Interviewer: The target is the flagellar protein FliT: MGAPQVIANYESLSALTGQMLEAAKDGEWDQLISIEQQCSELVAAMKLLDAETMLDEAANQLKKQLISKILSEDAEIRKRVQTWMSQLELSMQSNRQEQRLLHAYGA

The starting nanobody, numbered sequentially rather than by an antibody scheme, is: QVQLQESGGGSVQAGGSLTLSCAASGYSNNLPLFGWFRQAPGKENEGVAAILSRRGITTYADSVKGRFTISRDNAKDTVYLRMNSLKPEDTAIYYCASPESLNSPLNYFKYWGQGTQVTVSS

Modelled complex:
């Protein structure tokens, strides 16, 4: 498997990361997790291929540009998820009353 | 069917450390979020920490920030709560829990373990 497949994989990862960022912007958290799983599967496949493939200078530059974009978007995704997790923490305090009701009524 | 099982509880003196584990089984999964809750004698459940599974992004109750660390081993489907600088007020039964969906009621945790006792003496 050659250099075009390595670049195509980085292009796919960049597209998925962009979709994750859009999901985070839209508050679609279940969708974000689904796309993250696709990213994890792709990264696992890429580790094997990337280690075995030589790239020319142009392909290496493109790979570096894609990685830089992916890392930048990942940082923004993290910030947005952290904000949502702070809201979740506050919601965890109110969950106590709902759990008491479920327990009392045998749910 | 998802099952959660906690372990690692016990007795320590104040200032000590413990690490709790929560093993998930059943559907294999990828439960997207895990939370630790605790219930002290005579008190209601309170949230302690949560971790979003893939990104490892975490949040903590103010009372445990800087002392407790939640983490996850995706390969083992296990979530950990490392508790350092333990205080007598950390004495409680600790529960691992997970929601079914992140878009359902945000504070509704459907799956619960049976709990593990942590006792911190002066």
């Amino acid at each position: 498997m050659g250099a075009p497949q390595v670049i195509a994989n980085y292009e796919s990862l960049s597209a998925l990361t962009g979709q994750m960022l859009e999901a985070a912007k839209d508050g679609e958290w279940d969708q974000l997790i689904s796309i993250e799983q696709q990213c994890s599967e792709l990264v696992a496949a890429m580790k094997l291929l990337d280690a075995e493939t030589m790239l020319d200078e142009a392909a290496n530059q493109l790979k570096k540009q894609l990685i830089s974009k992916i890392l930048s978007e990942d940082a923004e995704i993290r910030k947005r998820v952290q904000t949502w997790m702070s809201q979740l923490e506050l919601s965890m305090q109110s969950n106590r009353q709902e759990q008491r009701l479920l327990h009392a009524y045998g749910a | 069917q998802v099952q959660l099982q906690e372990s690692g509880g016990g007795s320590v003196q104040a200032g000590g450390s413990l690490t709790l584990s929560c093993a998930a089984s059943g559907y294999s999964n990828n439960l997207p979020l895990f939370g630790w809750f605790r219930q002290a004698p005579g008190k209601e459940n309170e949230g302690v920490a949560a971790i979003l599974s893939r990104r490892g992004i975490t949040t903590y109750a103010d009372s445990v920030k800087g002392r407790f660390t939640i983490s996850r081993d995706n390969a083992k489907d296990t979530v950990y709560l490392r508790m350092n600088s333990l205080k007598p007020e950390d004495t409680a039964i600790y529960y691992c829990a997970s929601p079914e969906s992140l878009n359902s009621p945000l504070n509704y945790f459907k799956y619960w373990g049976q709990g593990t006792q942590v006792t911190v003496s002066s």

Designer: All the structures and binding outcomes we discuss are computed predictions, and none is a measurement.

Interviewer: What happens with p.Asn103Arg, in the binder's CDR3?

Designer: Asn103 lies against target Asp30 and hydrogen-bonds to it. Computed binding goes down, so the starting design remains the baseline. The variant cannot be placed reliably on FliT. Arginine might seem a natural partner for aspartate, but the short amide probably fits this spot better.

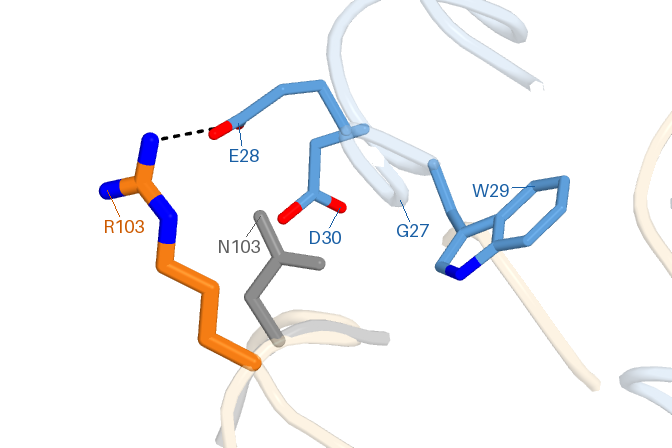
The p.Asn103Arg site, with the old side chain gray, the new one orange, and target Gly27, Glu28, Trp29 and Asp30 blue. In every panel, a dashed line is a polar contact in that particular model; some don't hold up in repeat predictions, and the text doesn't count them.

Interviewer: What about p.Arg55Phe in CDR2 together with p.Asn107Ile in CDR3?

Designer: Arg55 forms salt bridges with target Glu36 and Asp74 but sits near the target's positive Arg78, while Asn107 touches target Ser91. The pair brings a predicted gain and becomes the baseline. Phe55 nestles against target Met20, Leu32, Ile33, Glu36 and Val81. Ile107 meets target Leu88 and makes a backbone hydrogen bond with target Gln97, while binder Asn30 loses its bond to target Gln37. Covering hydrophobic surface plausibly helps, though neither mutation can be credited alone.

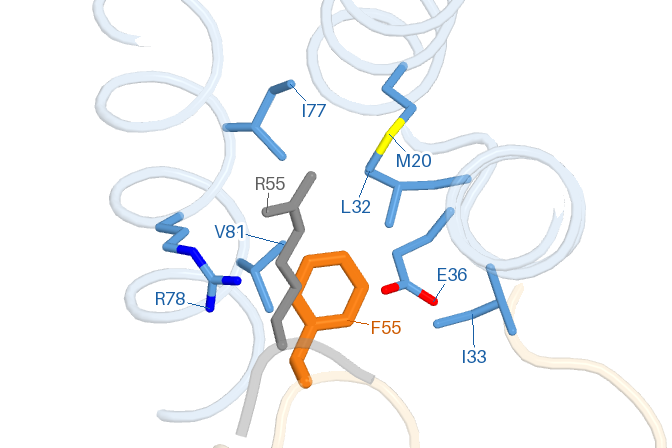
The p.Arg55Phe site among target Met20, Leu32, Ile33, Glu36, Arg78 and Val81.

Interviewer: How does p.Pro32Asn fare in CDR1?

Designer: Pro32 rests on target Ile33. The predicted effect is positive, and Asn32 joins the baseline. It touches the same isoleucine, while binder Leu52 and Phe55 lose some packing, so the contacts don't explain the gain. Removing proline may let the loop relax.

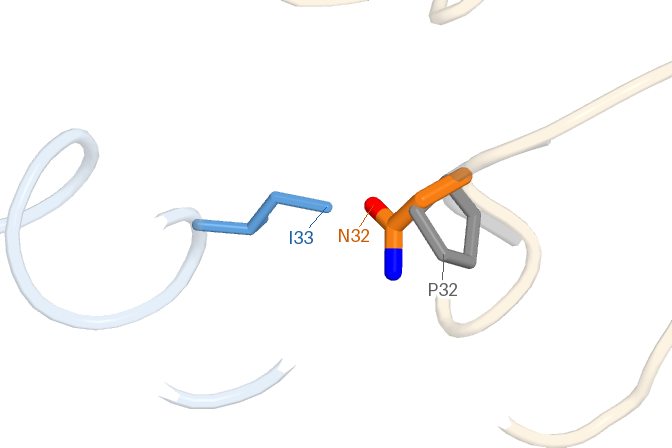
The p.Pro32Asn site beside target Ile33.

Interviewer: And p.Leu102Asp, in CDR3?

Designer: Binder Leu102 lies against target Trp29 and Trp84, with a backbone hydrogen bond to target Asp30. Computed binding goes down sharply, and leucine stays. No trustworthy bound arrangement emerges. Aspartate probably gives up the packing against the tryptophans while bringing a negative charge near Asp30.

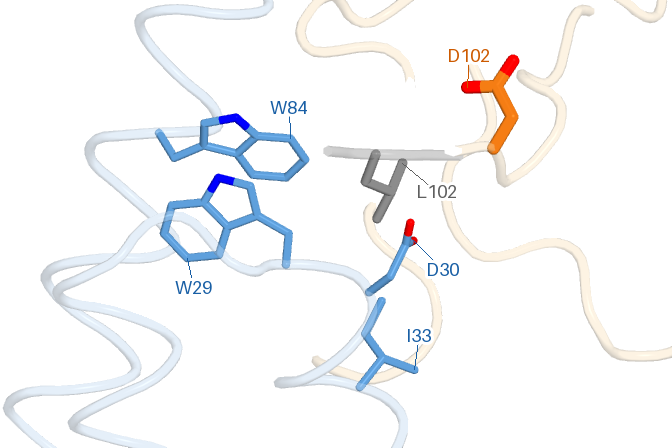
The p.Leu102Asp variant laid onto the earlier pose, with target Trp29, Asp30, Ile33 and Trp84.

Interviewer: The next step pairs p.Asn32Ile in CDR1 with p.Tyr108Gln in CDR3. What follows?

Designer: Asn32 contacts target Ile33, and Tyr108 has no consistent partner. This variant is expected to be a weaker binder and is set aside. Ile32 still meets target Ile33, and Gln108 only grazes target Glu98. Those contacts reveal neither the cause nor which mutation is responsible.

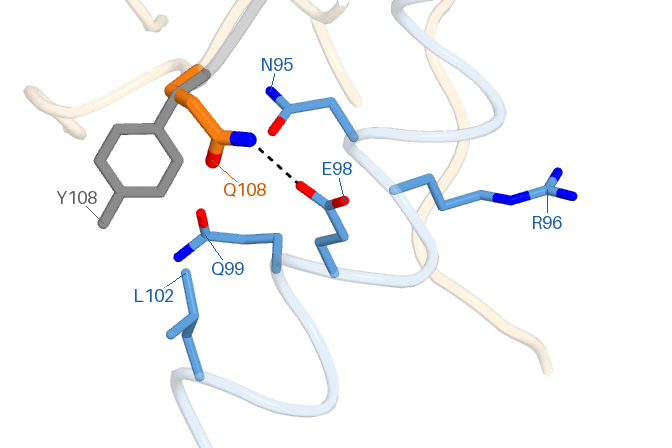
The p.Tyr108Gln site with target Asn95, Arg96, Glu98, Gln99 and Leu102.

Interviewer: What do p.Phe55Pro and p.Leu102Val do together?

Designer: Phe55 now touches target Met20, Leu32 and Glu36, with a backbone hydrogen bond to target Arg78, and binder Leu102 sits against the two tryptophans. There is a large predicted loss, so neither is kept. Pro55 merely brushes Arg78, whereas Val102 retains the tryptophan contacts and the backbone bond. That points toward proline, which lacks both an aromatic ring and a backbone NH, but this step doesn't isolate it.

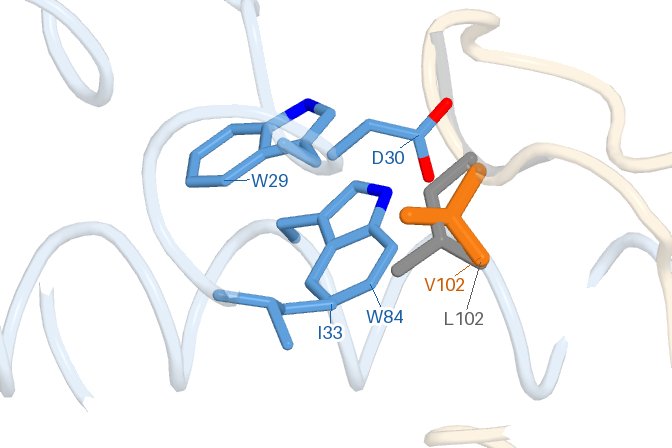
The p.Leu102Val site with target Trp29, Asp30, Ile33 and Trp84.

Interviewer: What about p.Leu52Asn in CDR2?

Designer: Leu52 leans on target Trp84 and Met85. The mutation is predicted to destabilize the complex and is dropped. Asn52 keeps Met85 but loses Trp84. A polar amide seems a poor match for that greasy surface, even though binder Arg54 gains a hydrogen bond to target Ser40.

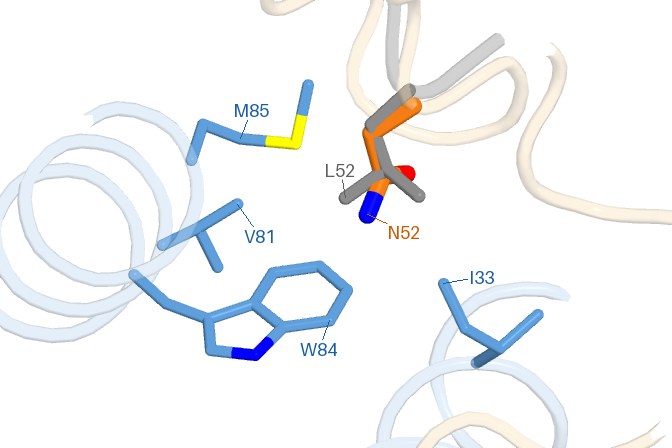
The p.Leu52Asn site facing target Ile33, Val81, Trp84 and Met85.

Interviewer: And p.Leu106Arg, in CDR3?

Designer: Leu106 only skims target Arg96. Computed binding is about the same, and the baseline stands. Arg106 makes similarly faint contact with target Ser91, suggesting that neither side chain contributes much here.

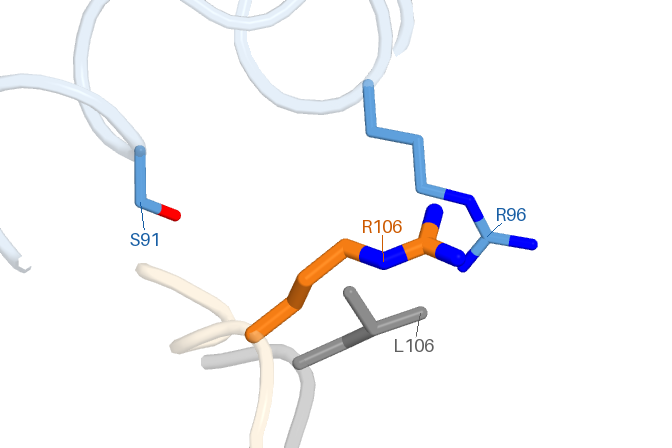
The p.Leu106Arg site near target Ser91 and Arg96.

Interviewer: What comes of p.Phe34Val in CDR1?

Designer: Phe34 has no lasting contact with FliT. The predicted effect is neutral, so phenylalanine remains. Valine doesn't engage the target either, which probably explains the indifference.

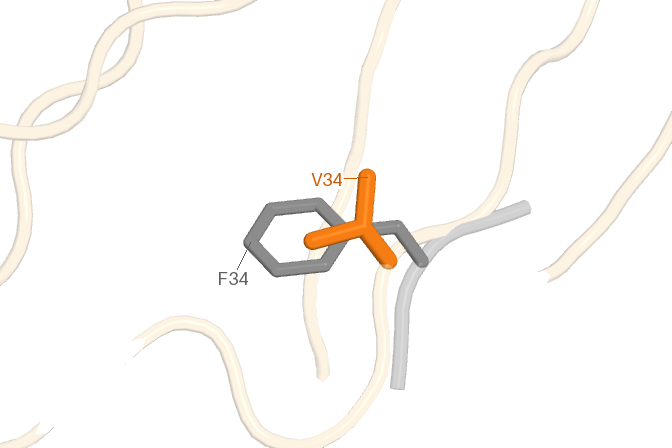
The p.Phe34Val site, with no target residue close enough to draw.

Interviewer: How does p.Leu102Glu turn out?

Designer: The binder's leucine has its contacts with target Trp29, Trp84 and Asp30. The variant is expected to be a much weaker binder and is discarded. Glu102 finds no stable partner. Both acidic replacements now suggest that this aromatic patch, with an aspartate alongside, accommodates negative charge badly.

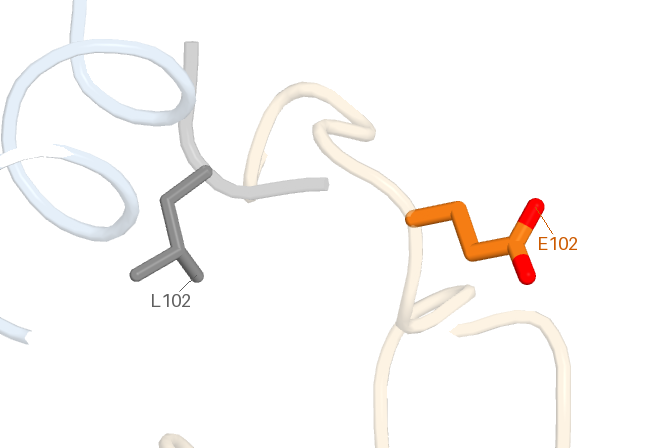
The p.Leu102Glu site, with the old binder laid onto the new pose and no target residue near enough to draw.

Interviewer: What about p.Ile57Leu in CDR2 with p.Ile107Gln in CDR3?

Designer: Ile57 lies along target Arg78, Val81, Gln82 and Met85, and Ile107 touches target Leu88. Computed binding holds roughly level, and the baseline is unchanged. Leu57 loses Arg78, and Gln107 trades Leu88 for a glancing touch on target Ser91. Meanwhile, binder Phe55 gains packing and binder Thr59 hydrogen-bonds to target Glu89, so the changes may cancel.

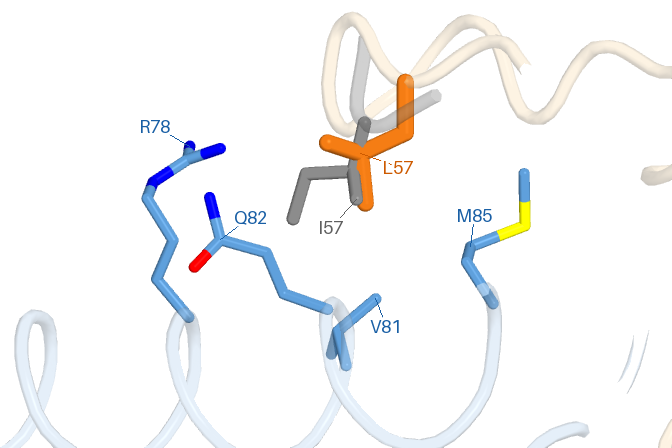
The p.Ile57Leu site along target Arg78, Val81, Gln82 and Met85.

Interviewer: And p.Ala50Ser, in CDR2?

Designer: Ala50 sits against target Met92. There is no clear predicted gain or loss, so alanine stays. Serine keeps that contact, and is presumably small enough to fit the same space.

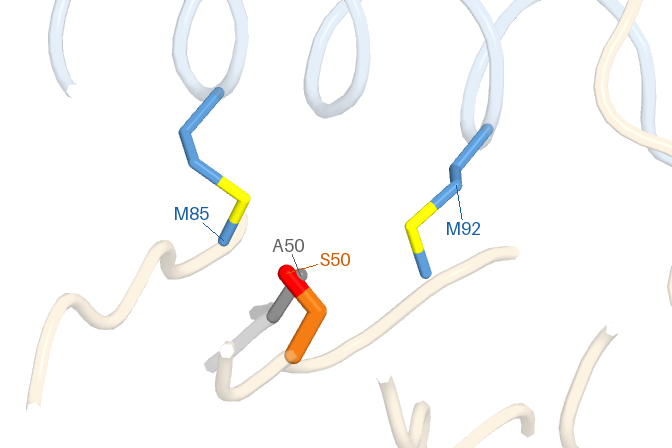
The p.Ala50Ser site with target Met85 and Met92.

Interviewer: This step combines p.Asn32Ser and p.Tyr108Glu. What happens?

Designer: Asn32 touches target Ile33, while Tyr108 lacks a regular contact. Computed binding hardly moves, and neither is carried forward. Ser32 stays on Ile33, and Glu108 forms a salt bridge with target Arg100. Such a bridge may barely repay the cost of removing water from its charges, or the two mutations may offset each other.

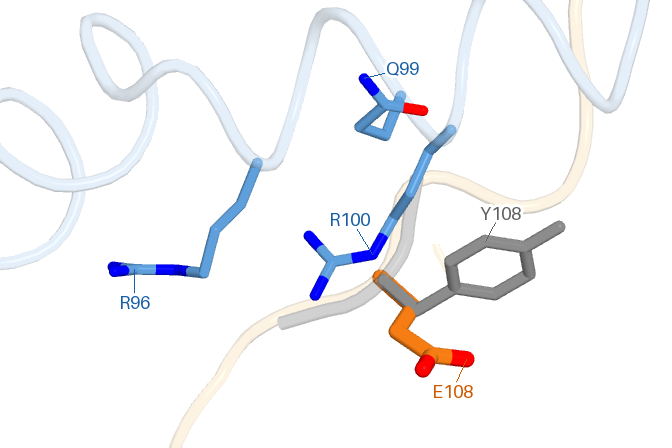
The p.Tyr108Glu site near target Arg96, Gln99 and Arg100.

Interviewer: What does p.Phe55Asp do?

Designer: The CDR2 ring covers target Met20, Leu32 and Glu36. The predicted effect is strongly negative, so phenylalanine is retained. Asp55 loses that packing and puts its charge close to Glu36, and binder Ile57 loses contact with target Gln82. Lost hydrophobic burial and charge repulsion probably both contribute.

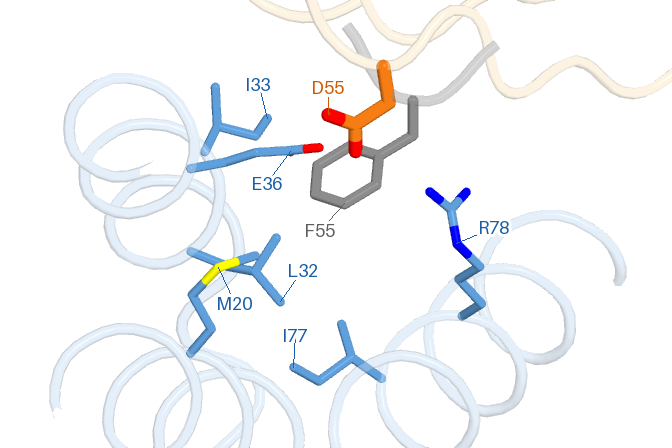
The p.Phe55Asp site among target Met20, Leu32, Ile33, Glu36, Ile77 and Arg78.

Interviewer: And p.Phe55Tyr with p.Tyr108Phe?

Designer: Phe55 starts on that same patch, with its backbone bond to target Arg78, and Tyr108 has no settled partner. Computed binding goes down, and the baseline holds. Tyr55 keeps the packing and adds target Ile77 and Arg78, but the backbone bond disappears. Phe108 just brushes target Arg100 and Ala104. The added hydroxyl at binder position 55 may be awkward in a largely nonpolar site, though either mutation could be responsible.

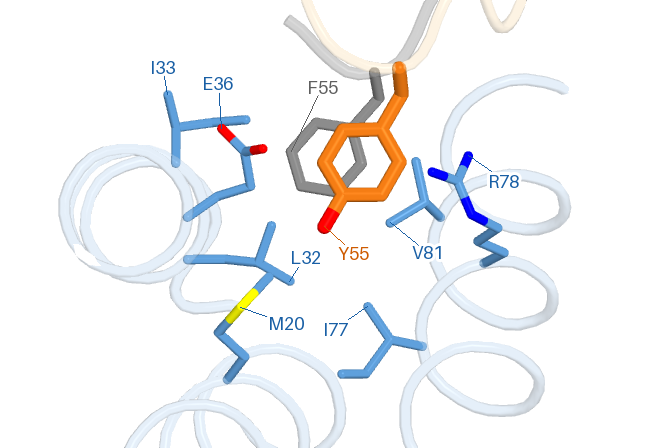
The p.Phe55Tyr site with target Met20, Leu32, Glu36, Ile77 and Arg78.

Interviewer: How about p.Thr59Val in CDR2 with p.Leu102Met in CDR3?

Designer: Thr59 rests on target Met85 and Glu89, and binder Leu102 on target Trp29 and Trp84. The variant is expected to bind about as well as the baseline and isn't adopted. Both new residues preserve those contacts, and Met102 also reaches target Ile33. Valine resembles threonine in shape, and methionine is flexible and hydrophobic, so both plausibly fill the old roles.

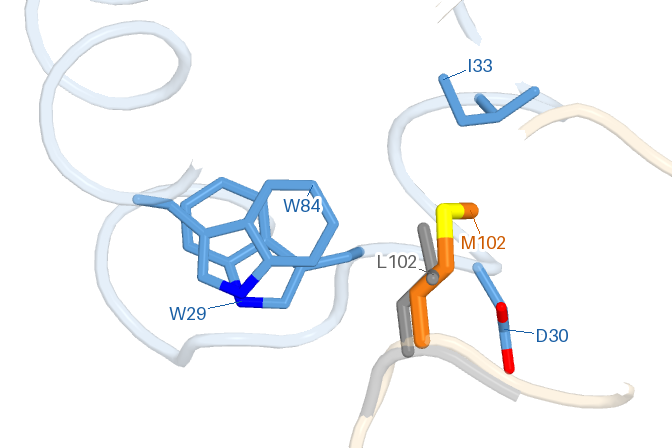
The p.Leu102Met site beside target Trp29, Asp30, Ile33 and Trp84.

Interviewer: What happens with p.Phe109Trp in CDR3?

Designer: Phe109 contacts target Met92. The mutation is predicted to stabilize the complex and enters the baseline. Trp109 spans target Leu88 as well as Met92, and binder framework Glu44 gains contact with target Arg96. The larger ring probably covers more of the helix's hydrophobic face, where Leu88 and Met92 lie a turn apart.

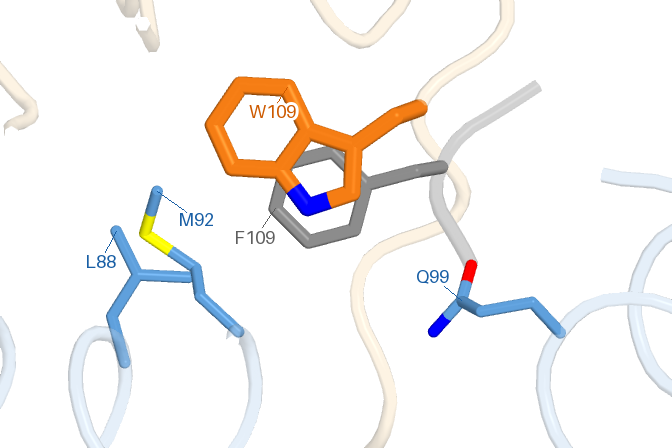
The p.Phe109Trp site with target Leu88, Met92 and Gln99.

Interviewer: Which design comes out best overall?

Designer: The one carrying p.Pro32Asn, p.Arg55Phe, p.Asn107Ile and p.Phe109Trp. It is expected to be a much stronger binder than the start, with moderate confidence in the modelled interface.

Its sequence is: QVQLQESGGGSVQAGGSLTLSCAASGYSNNLNLFGWFRQAPGKENEGVAAILSRFGITTYADSVKGRFTISRDNAKDTVYLRMNSLKPEDTAIYYCASPESLNSPLIYWKYWGQGTQVTVSS

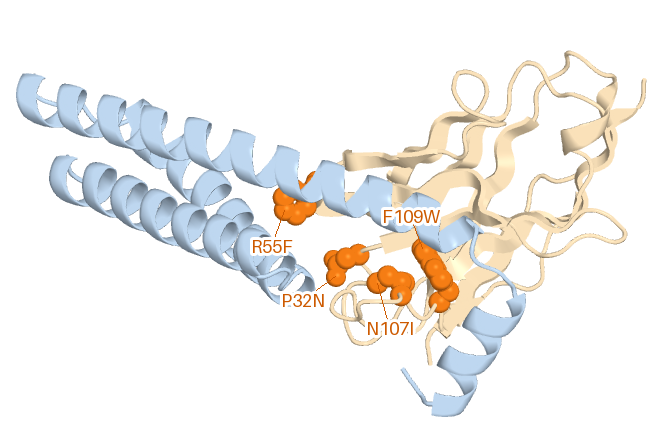
The whole final complex, with the target pale blue, the binder pale orange and the side chains that differ from the start as orange spheres.

Interviewer: So what does FliT want from a binder?

Designer: The predictions favor hydrophobic coverage of its helices. Binder position 102 suits leucine against target Trp29 and Trp84, with methionine apparently tolerated. Binder position 55 suits phenylalanine against target Met20 and Leu32, and position 52 suits leucine against target Trp84 and Met85. At binder position 109, tryptophan is favored across target Leu88 and Met92, a surface also met by binder Leu33, Phe37, Ala50 and Ile107.

Polar residues have their places too. In the binder, asparagine is favored over arginine at 103, beside target Asp30, and over proline at 32, for less clear reasons. Binder positions 34, 50 and 106 tolerate the replacements tried.

Above all, the predictions argue against acidic side chains at binder positions 55 and 102, and less strongly against asparagine at 52. Proline and tyrosine at 55 are suspect, although each appears only alongside another mutation. An added salt bridge need not bring a predicted gain, so the favored course is to preserve the hydrophobic contacts and extend them where a larger side chain fits.